# Mutating an antibody Fv against a Thermococcus Cdc6 C-terminal domain-containing protein

Target sequence: MPRRPKYPSEVKVAIPKEITVLYETPILEILLTKNEAEMAERIINHIKTNGRLWPDEWKVIIPTKSSRDIQLYYRTLKKLVSLGLIGRGKEGSFILSGELSRKLTVMIEKVNALIGGV

Starting Fv: VH: QVQLQQSGPRLVRPSQTLSLTCAISGDSVSSTNSFWSWIRQSPSRGLEWLGRTYYDDGWHDDYAVSVKSRITVNPDTSRNQFTLQLNSVTPEDTALYYCAREGAGEDNPPNAFDYWGQGTLVTVSS VL: QSALTQPASVSGSPGQSITISCTGTSSDGVNIDLVSWYQQHPDKAPKVLLYEVSERASGVSSRFSGSKSGNTASLTISGLQAEDQADYHCSSVTYDGTQVFGGGTKLTVL

Predicted starting complex, target first:
């Protein structure tokens, strides 16, 4: 993603036929590259299990210590924060965030207002 | 081995754009095992990392907060080089500029700058 | 000001050991496990000495060693020699994926 992503400026939306494929695609693969989605799943699952992700826990998340995986980890963290799926907690930690879910709910309301509901 | 050769103007007027080029031999700018950084050095700030570009399932860049509104680092795969563009310069941007490779592979120093260009002293003055 | 703090200068006599510190905090987003060290002689580009706290780069003398404790990484130079007189810089990765350098340390060999 660009270095200062706007919420939600990096979300890509497909044309109507591709919308059916989109509904079948896991949400993280819609929002992120394949490698980022895999990393995001590890990050989110860790937070779900443990309550938060601490700064020194990067070694538990990353499958190898290569610089590529280290940068993928930090890039993915940054994107998850920017998207509003996680947020900053105490002492540099990360916690789950409902911000994206809340914004998508507003978008659903706007669509319903436009077309009159169903 | 890996060599980084810098080029670009040494004098830039305030408000103009500083542009530098780093030509790579012995590696590829699109290598998935390398990151390509610009670093500058001045007596008042010491070494200062400015930003990087790299390829990992697409092109990515990261920039230091202090310059992120003015900086662009671009790869050029056809010439095997990468460039620094720093807009709206002031005399405070006067520094010795280096390009550097940030090692990414298991056999290289990961997250460390193992090859450096020769340095380009850029003066920003009227 | 820098997220990594180094002493401005250190000195030692030939044959002795000296240690240079590099301190960051987790609240500043510095990953102390990924500290690298560089030696820079006058008018030359920096040269990597250590990475990942304690791993020596290729061709670097075993007189250079590294360690960490808490939020501080340390470079130790044993058997100090005149040619060790140089500037020494530390760097690391921040938790947002960017890089930072310490302010640098001038080593004087007495």
């Amino acid at each position: 993603m660009p270095r200062r992503p706007k919420y939600p400026s990096e979300v890509k939306v497909a044309i109507p036929k591709e919308i059916t494929v989109l509904y079948e695609t896991p949400i993280l693969e819609i929002l992120l590259t394949k490698n980022e989605a895999e990393m995001a799943e590890r990050i989110i699952n860790h937070i779900k299990t443990n309550g938060r992700l601490w700064p020194d826990e990067w070694k538990v998340i990353i499958p190898t210590k290569s610089s590529r995986d280290i940068q993928l980890y930090y890039r993915t963290l940054k994107k998850l924060v920017s998207l509003g799926l996680i947020g900053r907690g105490k002492e540099g930690s990360f916690i789950l965030s409902g911000e994206l879910s809340r914004k998508l709910t507003v978008m659903i309301e706007k669509v319903n207002a436009l077309i009159g509901g169903v | 081995q890996v060599q980084l050769q810098q080029s670009g103007p040494r004098l830039v007027r305030p408000s103009q754009t500083l542009s530098l080029t780093c030509a790579i031999s012995g590696d590829s700018v699109s290598s998935t095992n390398s990151f390509w950084s610009w670093i500058r050095q001045s007596p008042s700030r010491g070494l200062e990392w400015l930003g990087r570009t790299y390829y990992d399932d697409g092109w990515h860049d990261d920039y230091a907060v202090s310059v992120k509104s003015r900086i662009t680092v671009n790869p050029d795969t056809s010439r095997n080089q990468f460039t620094l563009q720093l807009n709206s310069v002031t005399p405070e941007d006067t520094a010795l500029y280096y390009c550097a490779r940030e090692g990414a592979g298991e056999d290289n120093p990961p997250n460390a700058f193992d090859y450096w260009g020769q340095g380009t002293l850029v003066t920003v003055s009227s | 000001q820098s997220a990594l703090t180094q002493p401005a200068s250190v000195s030692g006599s030939p044959g002795q050991s000296i240690t240079i510190s590099c301190t960051g905090t987790s609240s500043d987003g510095v990953n102390i496990d990924l500290v690298s060290w560089y030696q820079q002689h006058p008018d030359k580009a920096p040269k990597v000495l250590l990475y990942e706290v304690s791993e020596r780069a290729s061709g670097v003398s075993s007189r250079f060693s590294g360690s960490k404790s808490g939020n501080t990484a340390s470079l130790t130079i044993s058997g100090l020699q005149a040619e060790d007189q140089a500037d020494y810089h530390c760097s690391s990765v921040t938790y947002d994926g960017t890089q930072v350098f310490g302010g640098g340390t001038k080593l004087t060999v007495l």

Antibody residues carry the prefix H: (heavy chain) or L: (light chain) and are numbered sequentially along each chain. Target residues have no prefix.

The site is mostly helical. The heavy chain starts out against S67, R68, Q71 and R75, while the light chain covers the nonpolar surfaces of P55, W58, I70 and Y74 and forms salt bridges with K59 and K65. All structures and outcomes here are computed predictions, not experimental measurements.

## Round 1: L:V93L

The L:V93L variant is predicted to perform on par with the running best, which is the starting Fv. In CDR-L3, valine rests against Y74, whereas the longer leucine only grazes I70, Q71 and Y74. The extra carbon seems to buy no closer fit, and valine stays.

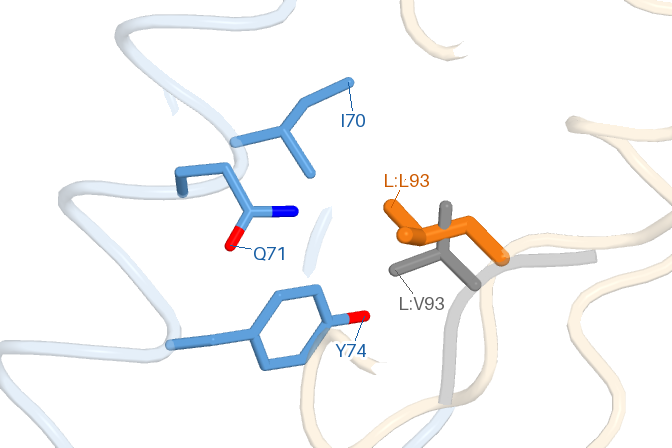
L:V93L near I70, Q71 and Y74, with the old side chain gray, the new one orange and target residues blue. Each close-up shows one of several predicted models, with close polar atoms joined by dashes; the discussion ignores those that don't recur across predictions.

## Round 2: H:R52L

H:R52L is predicted to enhance affinity. The CDR-H2 arginine hydrogen-bonds to Q71, while leucine makes no lasting contact with the target. The Fv repositions: H:H60 gains a hydrogen bond to R75 and H:E102 to S67, while those from H:G103 to S67 and L:N31 to W58 disappear.

Removing a positive charge that faces a basic surface may be worth more than the lost bonds. The mutation is carried forward.

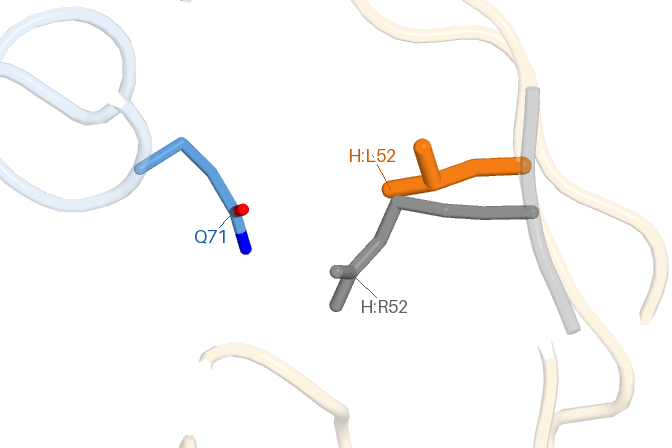
H:R52L beside target Q71.

## Round 3: H:A104S

Modelling places H:A104S far below the running best. In the current pose, this CDR-H3 alanine lies against R68, and their backbones share a hydrogen bond. The serine variant cannot be placed reliably on the target, so no new contacts are available to explain the drop. Alanine stays.

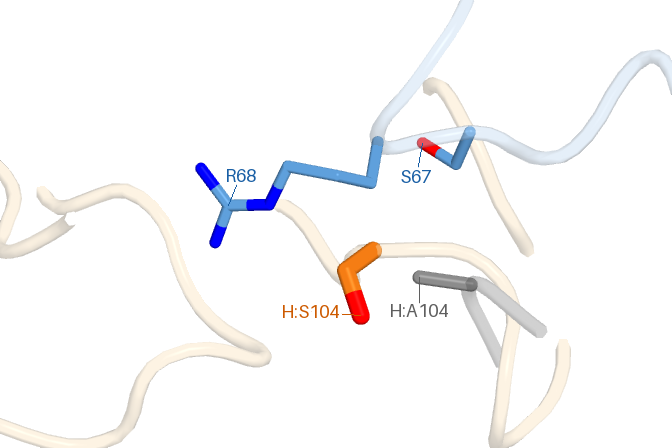
H:A104S with target S67 and R68.

## Round 4: H:P110L

With H:P110L, predicted binding goes up relative to the running best. The CDR-H3 proline only skims K65, S66, S67 and I70, but leucine settles against K65, S66 and I70. Its longer nonpolar side chain probably fills space that the compact ring cannot reach. It joins H:R52L in the running best.

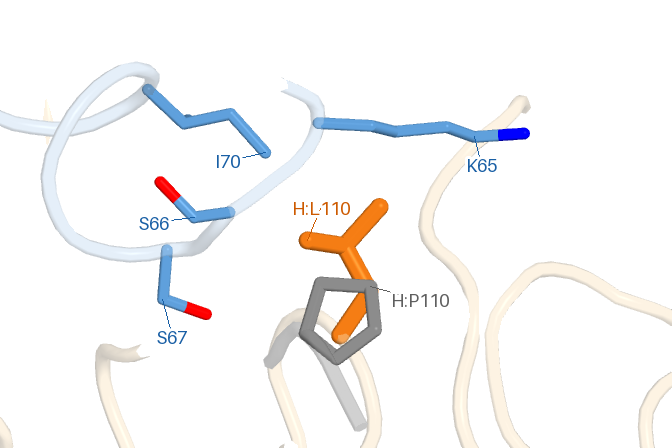
H:P110L among target K65, S66, S67 and I70.

## Round 5: L:N31D

The L:N31D variant is predicted to perform far worse than the running best. The CDR-L1 asparagine leans on W58 and hydrogen-bonds to Y74. Aspartate stays against W58, hydrogen-bonds to it and forms a salt bridge with K59, but gives up the Y74 bond.

Packing is also lost between L:Y95 and Y74, H:D56 and R68, and H:E102 and S67. In this background, those losses appear to outweigh the new charge pair, and the mutation is dropped.

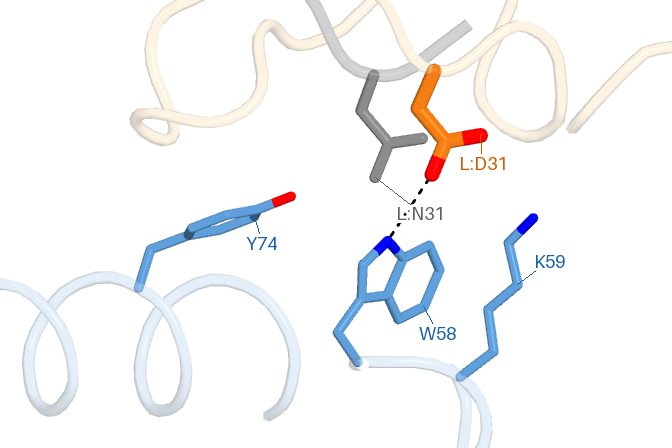
L:N31D with target W58, K59 and Y74.

## Round 6: H:T32S

H:T32S is computed to be affinity-neutral. This CDR-H1 position hydrogen-bonds to R68 through its backbone with either residue, which may be why losing a methyl group matters little. Threonine stays.

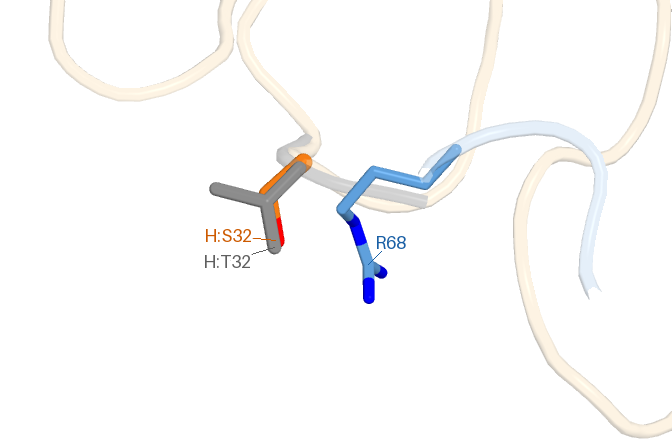
H:T32S beside target R68.

## Round 7: H:N33R + H:H60Y + L:G97P

Modelling puts H:N33R + H:H60Y + L:G97P level with the running best. Arginine loses the asparagine's hydrogen bond to R68, proline loses the glycine's backbone bond to Q71, and tyrosine lies along R75 as histidine does.

The Fv moves, and among other changes H:D56 gains a salt bridge with R68. Gains and losses seem to cancel, and none of the mutations is kept.

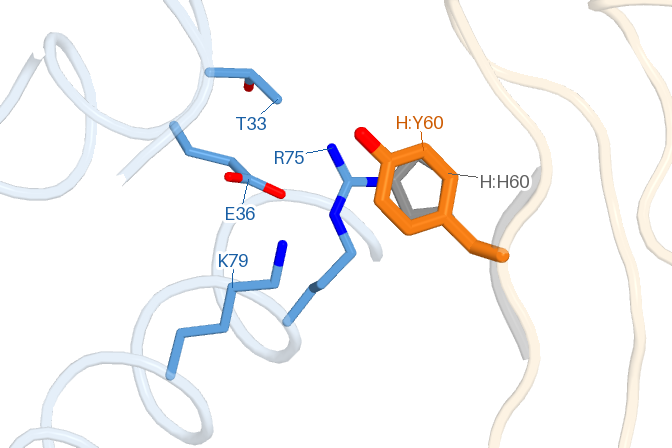
H:H60Y near target T33, E36, R75 and K79, with the old binder laid onto the new pose.

## Round 8: H:D56E + H:E102D + L:N31Y

With H:D56E + H:E102D + L:N31Y, predicted binding goes down. H:E56 keeps the R75 salt bridge and hydrogen-bonds to N35 but no longer rests on R68. The shorter H:D102 keeps its hydrogen bond to S67 without the packing. L:Y31 spreads over P55, W58 and Y74 but lacks the hydrogen bond to Y74.

The decline cannot be assigned to any one mutation, and the set is discarded.

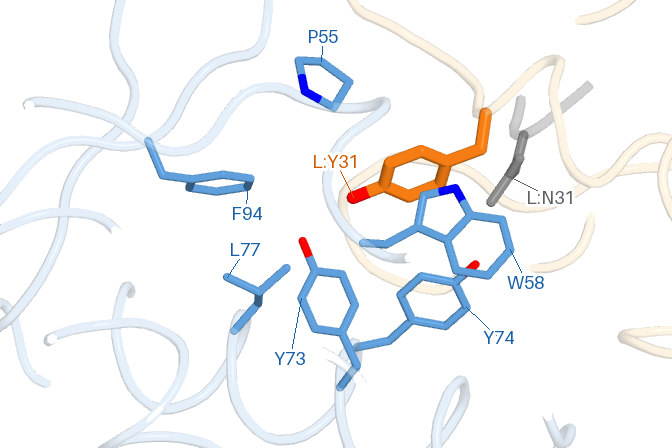
L:N31Y among target residues including P55, W58 and Y74.

## Round 9: H:E102I

The H:E102I variant is expected to match the running best. Glutamate touches and hydrogen-bonds to S67, which isoleucine hardly reaches. New contacts from H:F35 to R68 and H:D56 to N35 may compensate. Glutamate stays, although its bond looks dispensable.

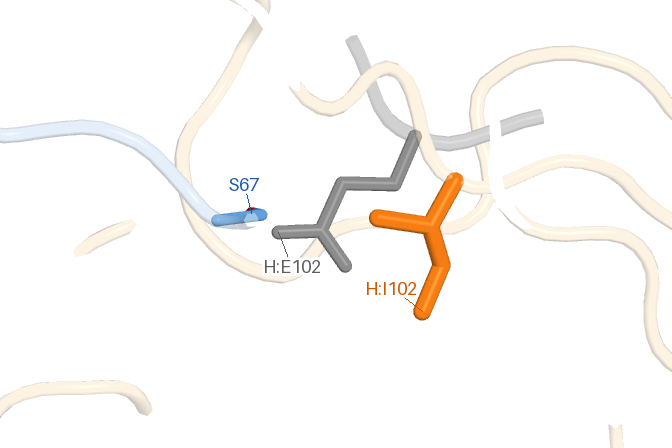
H:E102I beside target S67.

## Round 10: H:Y54F

The prediction for H:Y54F is affinity-neutral. Removing the hydroxyl in CDR-H2 costs a hydrogen bond to R75, while the ring still sits against Q71. The salt bridge from H:D56 may hold R75 well enough. Tyrosine is retained.

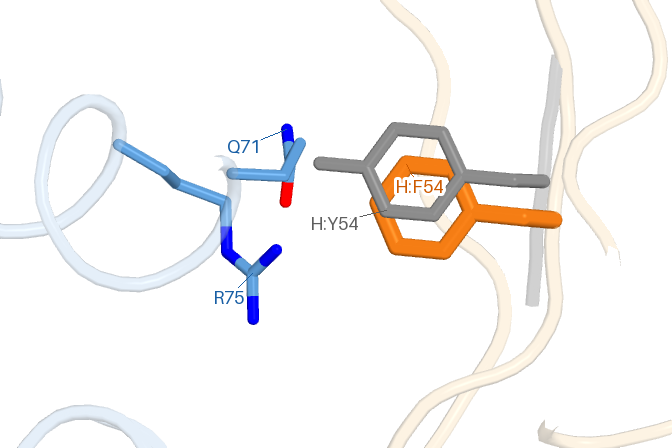
H:Y54F with target Q71 and R75.

## Round 11: H:E102T + L:D33T + L:T94E

H:E102T + L:D33T + L:T94E is modelled as level with the running best. H:T102 all but lets go of S67, and L:T33 swaps packing against W58 for a hydrogen bond to it. L:E94 forms a salt bridge with R3, where threonine merely brushes Y74.

The Fv settles differently, with L:E52 pairing with K59 and L:Y95 leaving Y74. The new salt bridges bring no net predicted gain, so the running best stands.

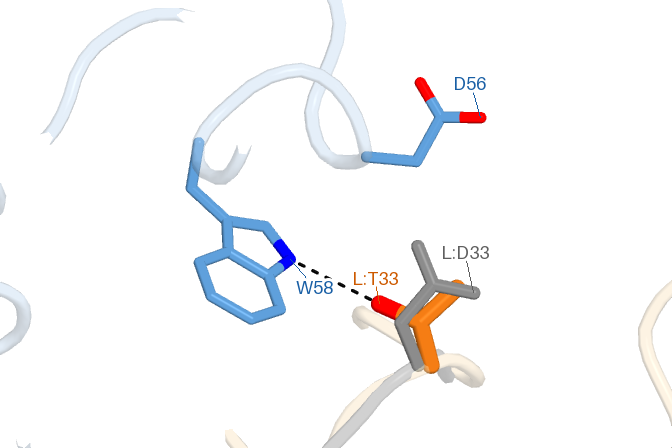
L:D33T near target D56 and W58, with the old binder superposed on the new pose.

## Round 12: L:T94G

With L:T94G, predicted binding stays flat. Threonine and glycine both make only glancing contact with Y74, suggesting that this side chain contributes little. The mutation is not adopted.

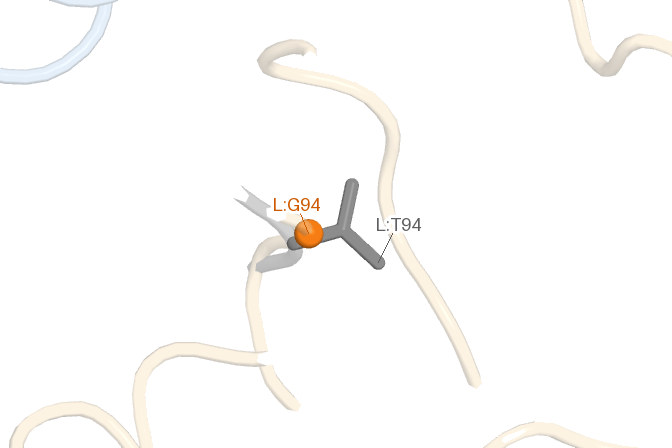
L:T94G, with no target residue close enough to be drawn.

## Round 13: L:N31D + L:V93L + L:Y95F

The L:N31D + L:V93L + L:Y95F variant is predicted to outperform the running best. All the replaced residues contact Y74, and their successors release it. L:D31 hydrogen-bonds to W58 and pairs with K59, L:L93 lightly brushes I70 and Q71, and L:F95 lies against P55 and D56.

Alone, L:N31D is strongly unfavorable in the predictions, and L:V93L is neutral in the starting Fv. The aspartate makes the same polar contacts as in round 5, but this time the heavy chain loses none of its own. Its value therefore seems to depend on its CDR-L3 neighbors. The mutations are carried forward together and share the credit.

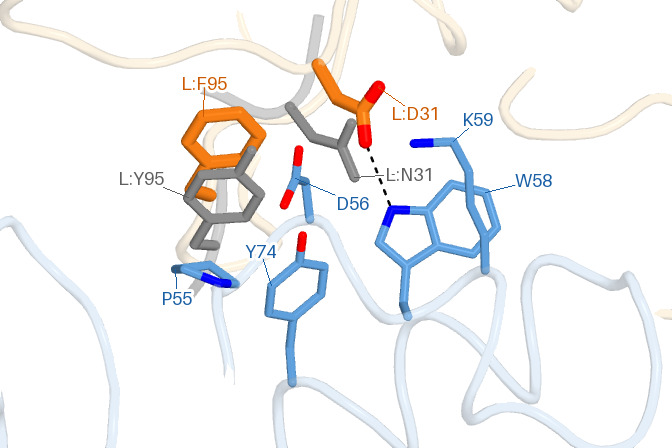
L:Y95F and L:N31D with target P55, D56, W58, K59 and Y74.

## Round 14: L:F95Y

The reversion L:F95Y is predicted to be affinity-neutral. Tyrosine now rests on P55 and D56 just as phenylalanine does, without returning to Y74. This suggests that the previous gain comes from L:D31 and L:L93 together and does not require removing the hydroxyl. Phenylalanine stays.

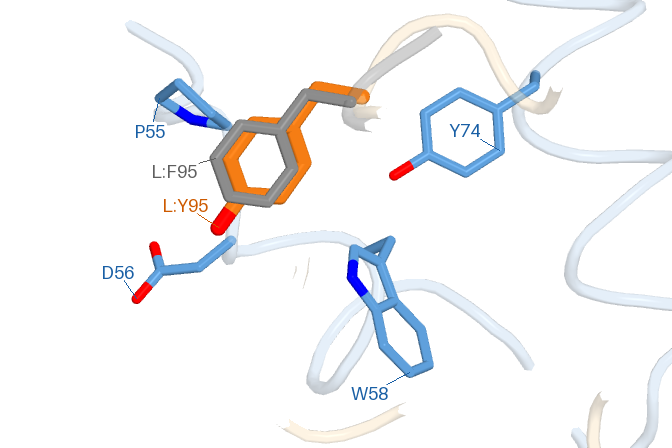
L:F95Y with target P55, D56, W58 and Y74.

## Round 15: H:A104Y

Modelling places H:A104Y below the running best. Tyrosine keeps alanine's backbone bond and packing with R68 and adds both with S67. Elsewhere, H:Y54 gains contact with Q71, while L:G97 loses its backbone bond to that residue.

These contacts do not clearly explain the decline, although the bulky ring may disturb the wider fit. Alanine stays.

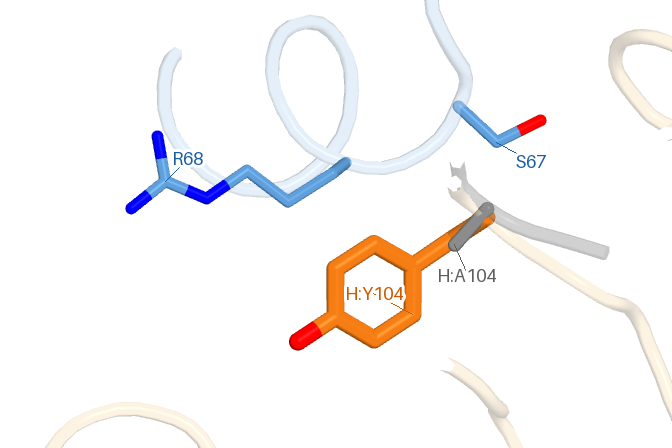
H:A104Y with target S67 and R68.

## The final design

The overall best is the round 13 design, H:R52L + H:P110L + L:N31D + L:V93L + L:Y95F. It is predicted to bind far better than the starting Fv, and its interface is modelled with confidence.

Final Fv: VH: QVQLQQSGPRLVRPSQTLSLTCAISGDSVSSTNSFWSWIRQSPSRGLEWLGLTYYDDGWHDDYAVSVKSRITVNPDTSRNQFTLQLNSVTPEDTALYYCAREGAGEDNPLNAFDYWGQGTLVTVSS VL: QSALTQPASVSGSPGQSITISCTGTSSDGVDIDLVSWYQQHPDKAPKVLLYEVSERASGVSSRFSGSKSGNTASLTISGLQAEDQADYHCSSLTFDGTQVFGGGTKLTVL

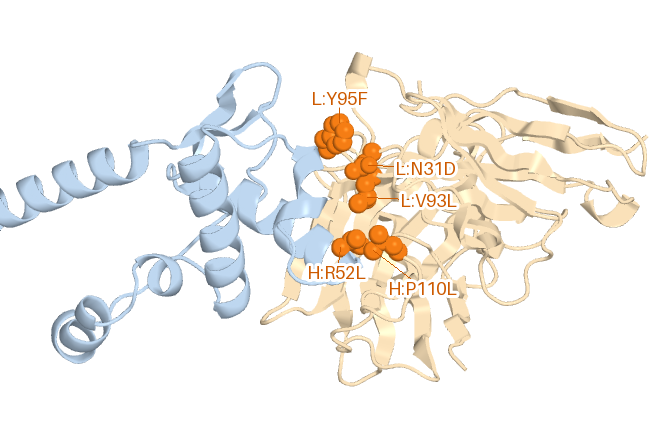
The final complex, with the target pale blue, the binder pale orange and side chains that differ from the start as orange spheres.

## What this target wants from a binder

The predictions favor an acidic face against this basic site. In the final model, H:D56 pairs with R68 and R75, H:D62 with K78, L:E52 with K65, and L:D31 and L:D33 with K59. At H:52, neutral leucine is preferred to arginine.

They also favor nonpolar side chains that reach the surface, most clearly H:L110 against K65, S66 and I70. H:F35 covers S67, R68 and Q71, and L:L34 covers W58 and I70, though neither is varied here. Either phenylalanine or tyrosine serves at H:54 and L:95, and H:102 and L:94 tolerate quite different side chains.

The predictions argue against serine or tyrosine in place of H:A104, whose backbone holds R68, and against introducing L:D31 without leucine at L:93. An added salt bridge or hydrogen bond is best judged by what happens to the rest of the interface.